The binder covered a largely helical surface of rubrerythrin from Bacillales, where exposed aliphatic and aromatic side chains lay beside polar and charged ones. It was a minibinder of 69 residues, with two helices joined by a loop. All structures and outcomes described here, including any effect on binding, were computed rather than measured.

Target sequence: MDGYSYMNAIDYRQTQKLVNDVAKAINGEYSAILCYERIAHMARNEKTRNQILEIRKDEIRHYHEFIGIYTRLTGQKPDVHHTEGCPSTYREALEFALNDEQETVDFYMDIARGTKEHNIKEVFRNAAADEQNHAVWFLYFLTMNK

Starting binder sequence: MSDDDDEEDEELLRQLTEQALQLAELYAEARRSGRLTDEVYREFRRVFRQLYRSAEELEARRARRARRR

Here is the predicted structure of the unmutated complex.
């Protein structure tokens, strides 16, 4: 029966990794919500500002979706806090956002790959697709900000 | 359940295709307008590589499902 106990230990570790990763995703989304509002206020024209605010709406949706997953997995509310990483100049903030979006695509795809729960896989695959689209937008804004 | 997975993958591939087209158009515009600095070019390369990896992941998932049938 050591094989059965070994499989239970593996399942526990995989569940704890998922919980930890979802918590990290929640904090990342919260930080993006705060940062992208500031980037939008620095935008050079109304169309750019509105597009950044539309990107921010996706982050708000992801934030609430991930809190729902965390609460279902743990029975508890996550401990949400933000990071202090939003640069104060427009160009630096765009560079930060682009890099963060690309790292987040990989992170969310890893979360989706690491779980067997279809609903969680779909949430993180769709979120990764959103983040990929955001990276293209931030690259556009960075490129136009010669 | 697998039909739902195939539809999800097809939608994601369609989105990646649209993003690749947008990125190609942006690249052409950046080149025409003189905005394609070394820094901007490196960022284009990063985004293209990431799109390619995302597509590879979707194709790998499709291949795994086909083998299980």
């Amino acid at each position: 029966m050591d094989g059965y106990s070994y499989m239970n230990a593996i399942d526990y570790r995989q569940t704890q990794k998922l919980v930890n990763d979802v918590a990290k995703a929640i904090n990342g989304e919260y930080s993006a919500i705060l940062c992208y509002e500031r980037i939008a206020h620095m935008a050079r024209n109304e169309k750019t500002r509105n597009q950044i605010l539309e990107i921010r709406k996706d982050e708000i949706r992801h934030y609430h979706e991930f809190i729902g997953i965390y609460t279902r997995l743990t029975g508890q509310k996550p401990d949400v806090h933000h990071t202090e990483g939003c640069p104060s100049t427009y160009r630096e903030a765009l560079e930060f956002a682009l890099n963060d979006e690309q790292e987040t695509v990989d992170f969310y795809m890893d979360i989706a790959r690491g779980t067997k729960e279809h609903n969680i896989k779909e949430v993180f695959r769709n979120a990764a697709a959103d983040e990929q689209n955001h990276a293209v937008w931030f690259l556009y804004f960075l490129t136009m900000n010669k | 359940m697998s039909d739902d997975d195939d539809e999800e993958d097809e939608e994601l591939l369609r989105q990646l295709t649209e993003q690749a087209l947008q990125l190609a158009e942006l690249y052409a515009e950046a080149r025409r307008s003189g905005r394609l600095t070394d820094e901007v070019y490196r960022e284009f390369r990063r985004v293209f590589r990431q799109l390619y990896r995302s597509a590879e992941e979707l194709e790998a998932r499709r291949a795994r499902r086909a083998r299980r049938r």

Each step mutated the best design so far, termed the reference, and was ranked against it. Below, residues numbered above 90 belong to the target, and all others to the binder.

The first mutation, E43A in helix 2, ranked far higher than the starting design and became the reference. Glu43 had lain against the target's Leu98, whereas alanine only grazed Leu98 and Leu139, and the binder's Gln19 now reached Val136. The gain probably came from removing a carboxylate from a nonpolar surface, where it would be costly to desolvate.

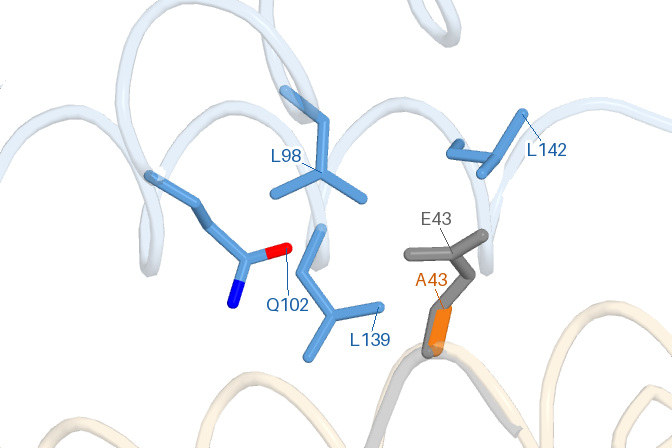
E43A near target Leu98, Gln102, Leu139 and Leu142, with the old side chain gray, the new one orange and target residues blue. Throughout, dashed lines are the polar contacts of just the one model drawn; the text counts only contacts that most of the models share.

E8A/R61K ranked far lower. In helix 1, Ala8 gave up contact with the target's Glu122, while in helix 2, Lys61 stayed near the like-charged Arg125 without stacking against it as arginine had. That lost packing may have mattered, but the two mutations were not separated.

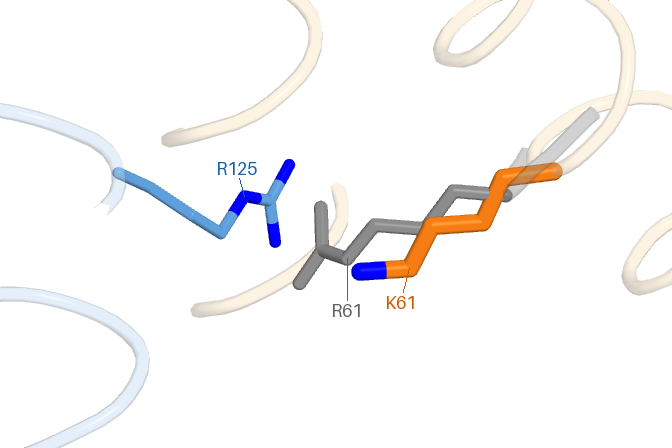
R61K beside target Arg125.

With Q22W/V40L the design ranked higher, and both mutations were carried into the reference. Gln22 in helix 1 had merely brushed the target's Asn133 and Val136, whereas tryptophan rested on Val136, Trp137 and Tyr140. Leu40 in helix 2 retained valine's contact with Thr143, and the binder's Asp9 gained a salt bridge to Arg125. An indole covering exposed hydrophobic side chains was a plausible benefit, although neither mutation was tested alone.

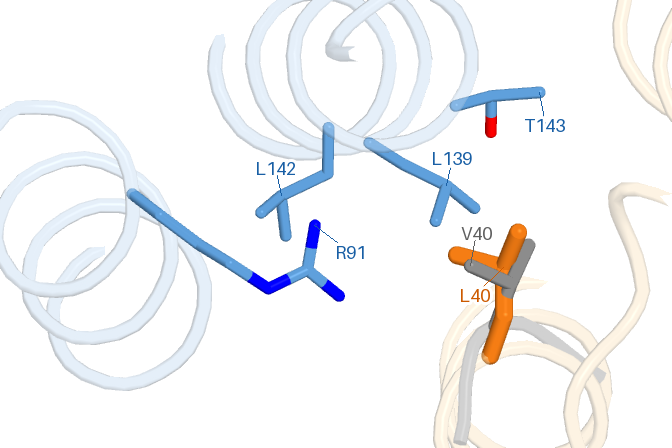
V40L with target Arg91, Leu139, Leu142 and Thr143.

Q19T left the ranking essentially unchanged and was not kept. Threonine in helix 1 still met the target's Val136 but no longer reached Asn133, so glutamine's full length appeared dispensable.

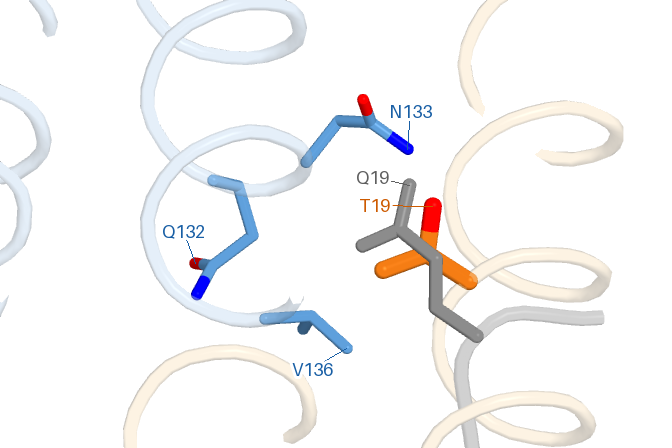
Q19T facing target Gln132, Asn133 and Val136.

D5K/R62L ranked about level with the reference, which stood. Near the start of helix 1, lysine replaced an aspartate close to the target's Glu122 and settled against His118. Any relief of repulsion may have been offset by the loss of the Asp9–Arg125 and Arg61–Glu122 salt bridges. Position 62 made no lasting target contact with either side chain.

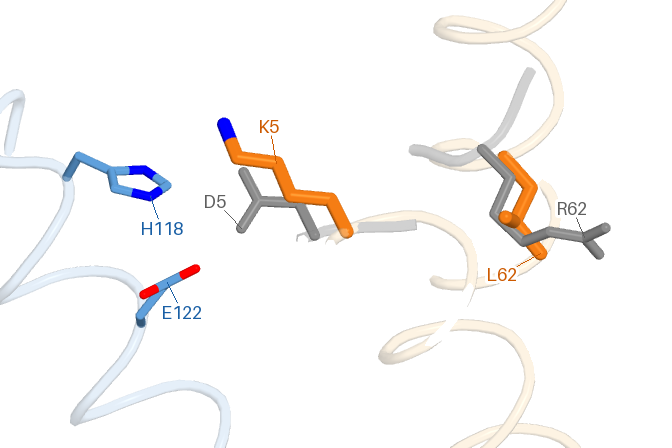
D5K/R62L, with target His118 and Glu122.

The single mutation Q19D ranked far lower. Aspartate held neither of glutamine's contacts with the target's Asn133 and Val136, and the binder adopted a different pose. Since the similarly short threonine had been tolerated, a charge beside Val136 was a likelier cause than reduced size.

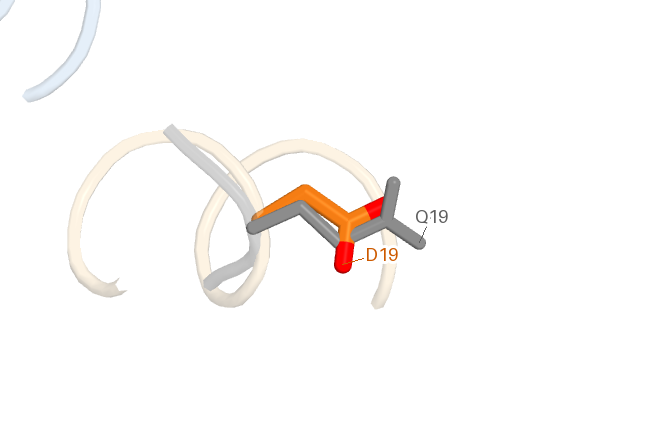
Q19D, with the old binder superimposed on the new pose and no target residue close enough to draw.

L23Y/L51R also ranked far lower, and no reliable pose was predicted. Leu23 in helix 1 had packed against the target's Leu139, and Leu51 in helix 2 against Gln132. A bulky ring or a buried charge could have disrupted this central packing, but without a pose the cause remained uncertain.

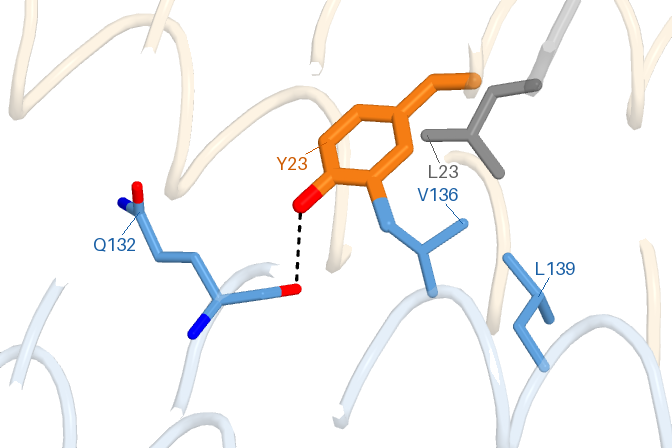
L23Y with target Gln132, Val136 and Leu139.

V47T/R53Q, both in helix 2, ranked lower. Threonine, close to valine in shape, preserved the contact with the target's Leu139 and added a hydrogen bond to Gln102. Gln53, however, gave up arginine's salt bridge to Asp106, which seemed the more likely liability.

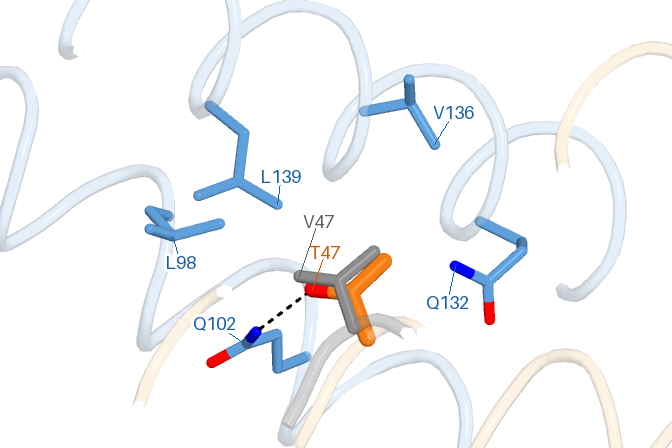
V47T among target Leu98, Gln102, Gln132, Val136 and Leu139.

For L23R/V47H the ranking was far lower, and the binder could not be placed with confidence. Both original side chains had rested on the target's Leu139. Larger, polar replacements presumably fitted poorly around that leucine, although either might have been responsible.

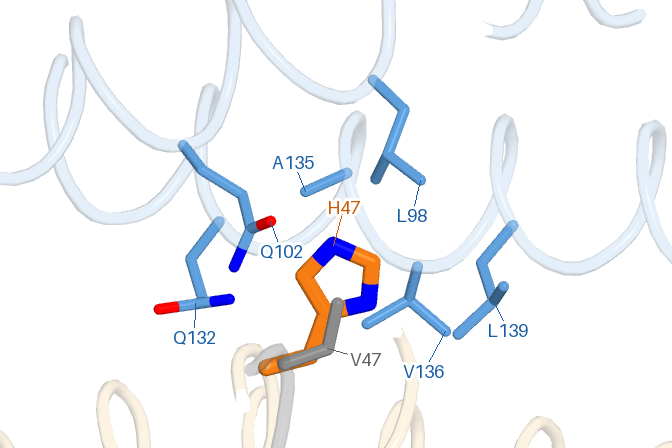
V47H superimposed on the earlier design's pose, with target Leu98, Gln102, Gln132, Ala135, Val136 and Leu139.

L23N/V47T made no appreciable difference to the ranking and was not adopted. Asn23 retained only glancing contact with the target's Val136 and Leu139, but the binder's Leu26 moved onto Leu139, and Thr47 again bonded to Gln102. Position 23 thus accepted a compact polar residue in this pairing. The result also pointed to R53Q as the cause of the earlier decline, unless Asn23 was compensating for Thr47.

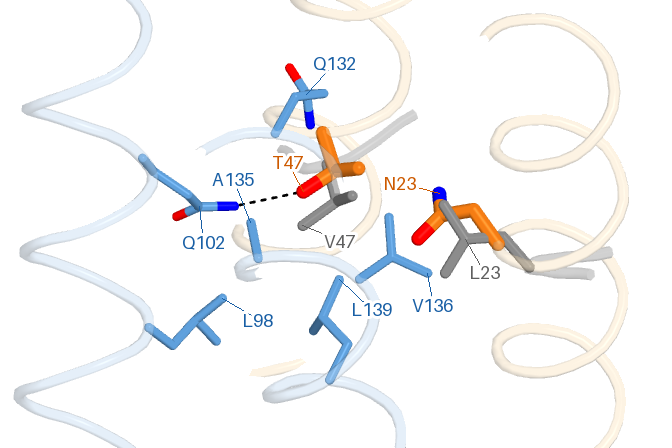
L23N/V47T, with target Leu98, Gln102, Gln132, Ala135, Val136 and Leu139.

Q19H/L58Q ranked far below the reference. His19 formed a hydrogen bond to the target's Asn133 but left Val136, while position 58 in helix 2 remained only marginally in touch with Arg125. The Trp22–Tyr140 and Leu23–Leu139 contacts disappeared, but they had also done so with the neutral Q19T, so the contacts did not fully explain the drop.

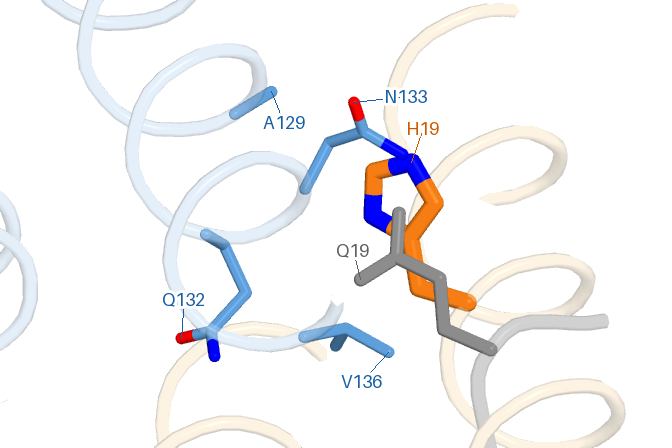
Q19H near target Ala129, Gln132, Asn133 and Val136.

A far lower ranking followed E8Q/L26Y. In the reference, Glu8 had hydrogen-bonded to the target's Asn126, and Leu26 in helix 1 had lain against Tyr140 and Thr143. The binder changed pose, and neither new residue kept a stable contact. Tyrosine may have been too large for the site, though the loss of Glu8 could also have contributed.

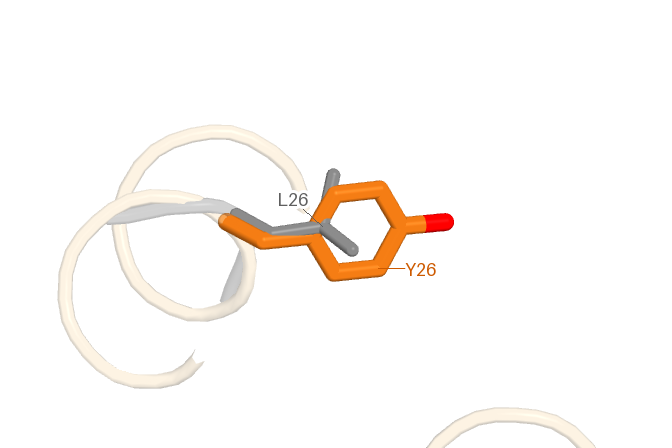
L26Y, with the old binder overlaid on the new pose and no target residue within drawing range.

D9F/L26F, both in helix 1, ranked lower. Phe9 forfeited the salt bridge to the target's Arg125 and found no other partner. Phe26 contacted Val136 and Tyr140, both of which Trp22 lost, suggesting that the two rings competed for one surface. The salt bridge was a weaker explanation, having vanished in neutral steps too.

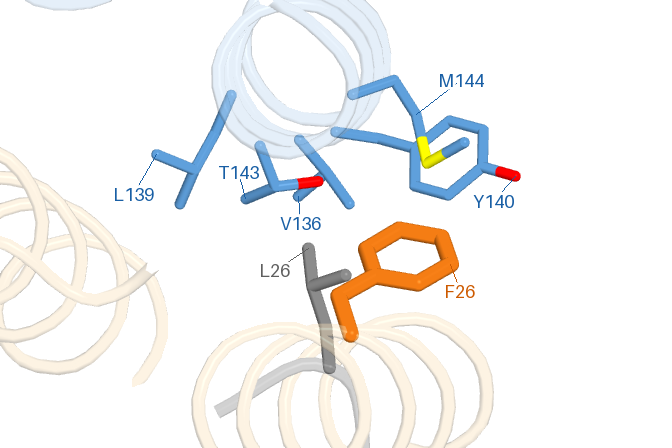
L26F with target Val136, Leu139, Tyr140, Thr143 and Met144.

D5K alone ranked on a par with the reference and was set aside. Lysine only skimmed the target's His118, and the Asp9–Arg125 bridge was again lost. Removing the like-charge pairing with Glu122 therefore brought no net predicted benefit.

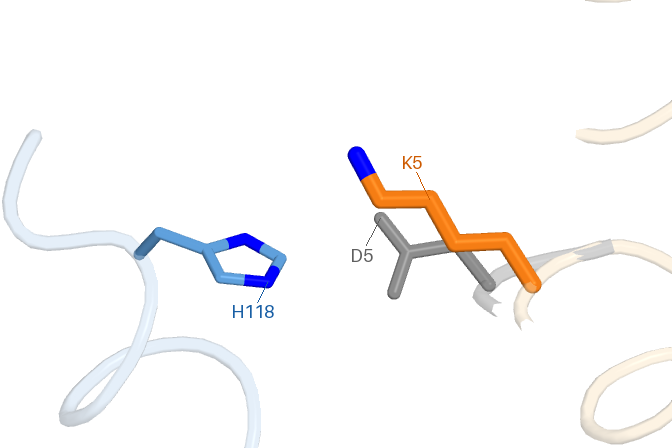
D5K beside target His118.

L40K/E57Q, both in helix 2, ranked far lower and altered the pose. Lys40 lost leucine's contact with the target's Thr143, while Gln57 lost both the salt bridge to Arg113 and the packing against Met109. These contacts lay toward opposite ends of the helix, and either may have helped to hold it in place.

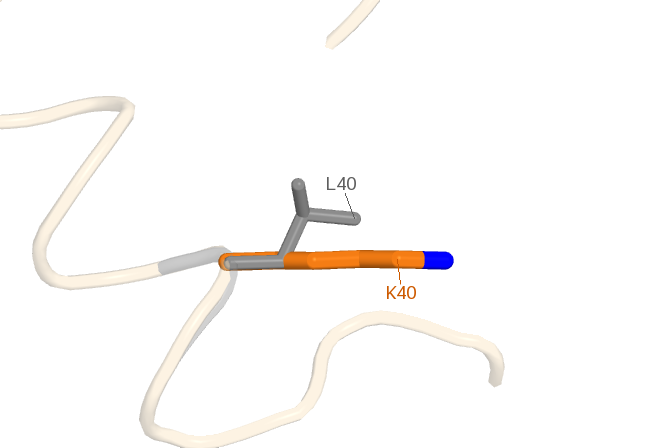
L40K, with the old binder superimposed on the new pose and no target residue near enough to show.

Q19L/R61M ranked neither clearly higher nor lower, so the reference was retained. Leu19 lay against the target's Gln132, Asn133 and Val136, consistent with a site that accepted uncharged, nonaromatic side chains. Met61 lost the salt bridge to Glu122 but still packed against Arg125, which lysine had not done. Packing may therefore have mattered more than positive charge at position 61.

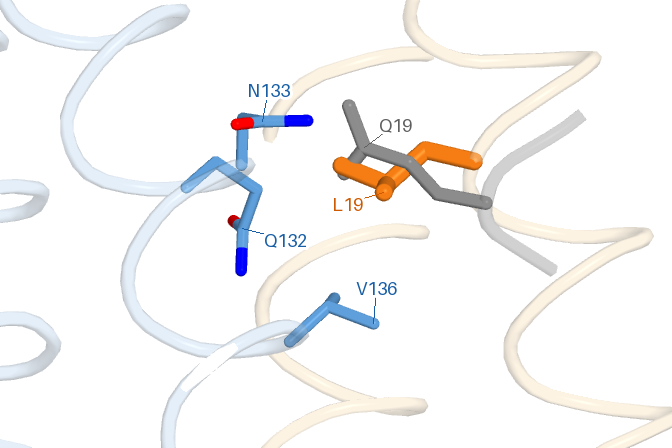
Q19L facing target Gln132, Asn133 and Val136.

The best design overall was Q22W/V40L/E43A. It ranked far higher than the starting binder, and its interface was predicted with confidence.

Final binder sequence: MSDDDDEEDEELLRQLTEQALWLAELYAEARRSGRLTDELYRAFRRVFRQLYRSAEELEARRARRARRR

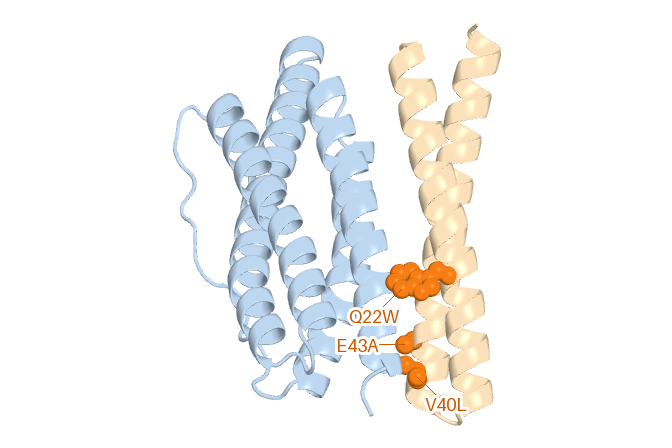
The whole final complex, with the target pale blue, the binder pale orange and side chains that differ from the start as orange spheres.

Taken together, the predictions favored nonpolar coverage of the target surface from Leu98 across to Val136, Leu139, Tyr140 and Thr143. The clearest preference was for a small, uncharged residue at binder position 43, with Trp22 and Leu40 favored as a pair. Leu23, Phe44 and Val47 surrounded the target's Leu139, where compact polar residues at 23 and 47 were tolerated together. Position 19 accepted glutamine, threonine or leucine. Beside this core, the best design kept Arg46 and Gln50 hydrogen-bonded around the target's Gln102, Arg53 paired with Asp106, Glu57 paired with Arg113, and Arg61 packed against Arg125.

The predictions disfavored acidic residues at 19 and 43. On the less certain evidence of paired mutations, they also disfavored bulky polar side chains at 23 and 47, aromatic rings at 26, positive charges at 40 and 51, and replacement of Glu8, Arg53 or Glu57. The changes tried at the peripheral positions 5 and 62 offered no predicted advantage.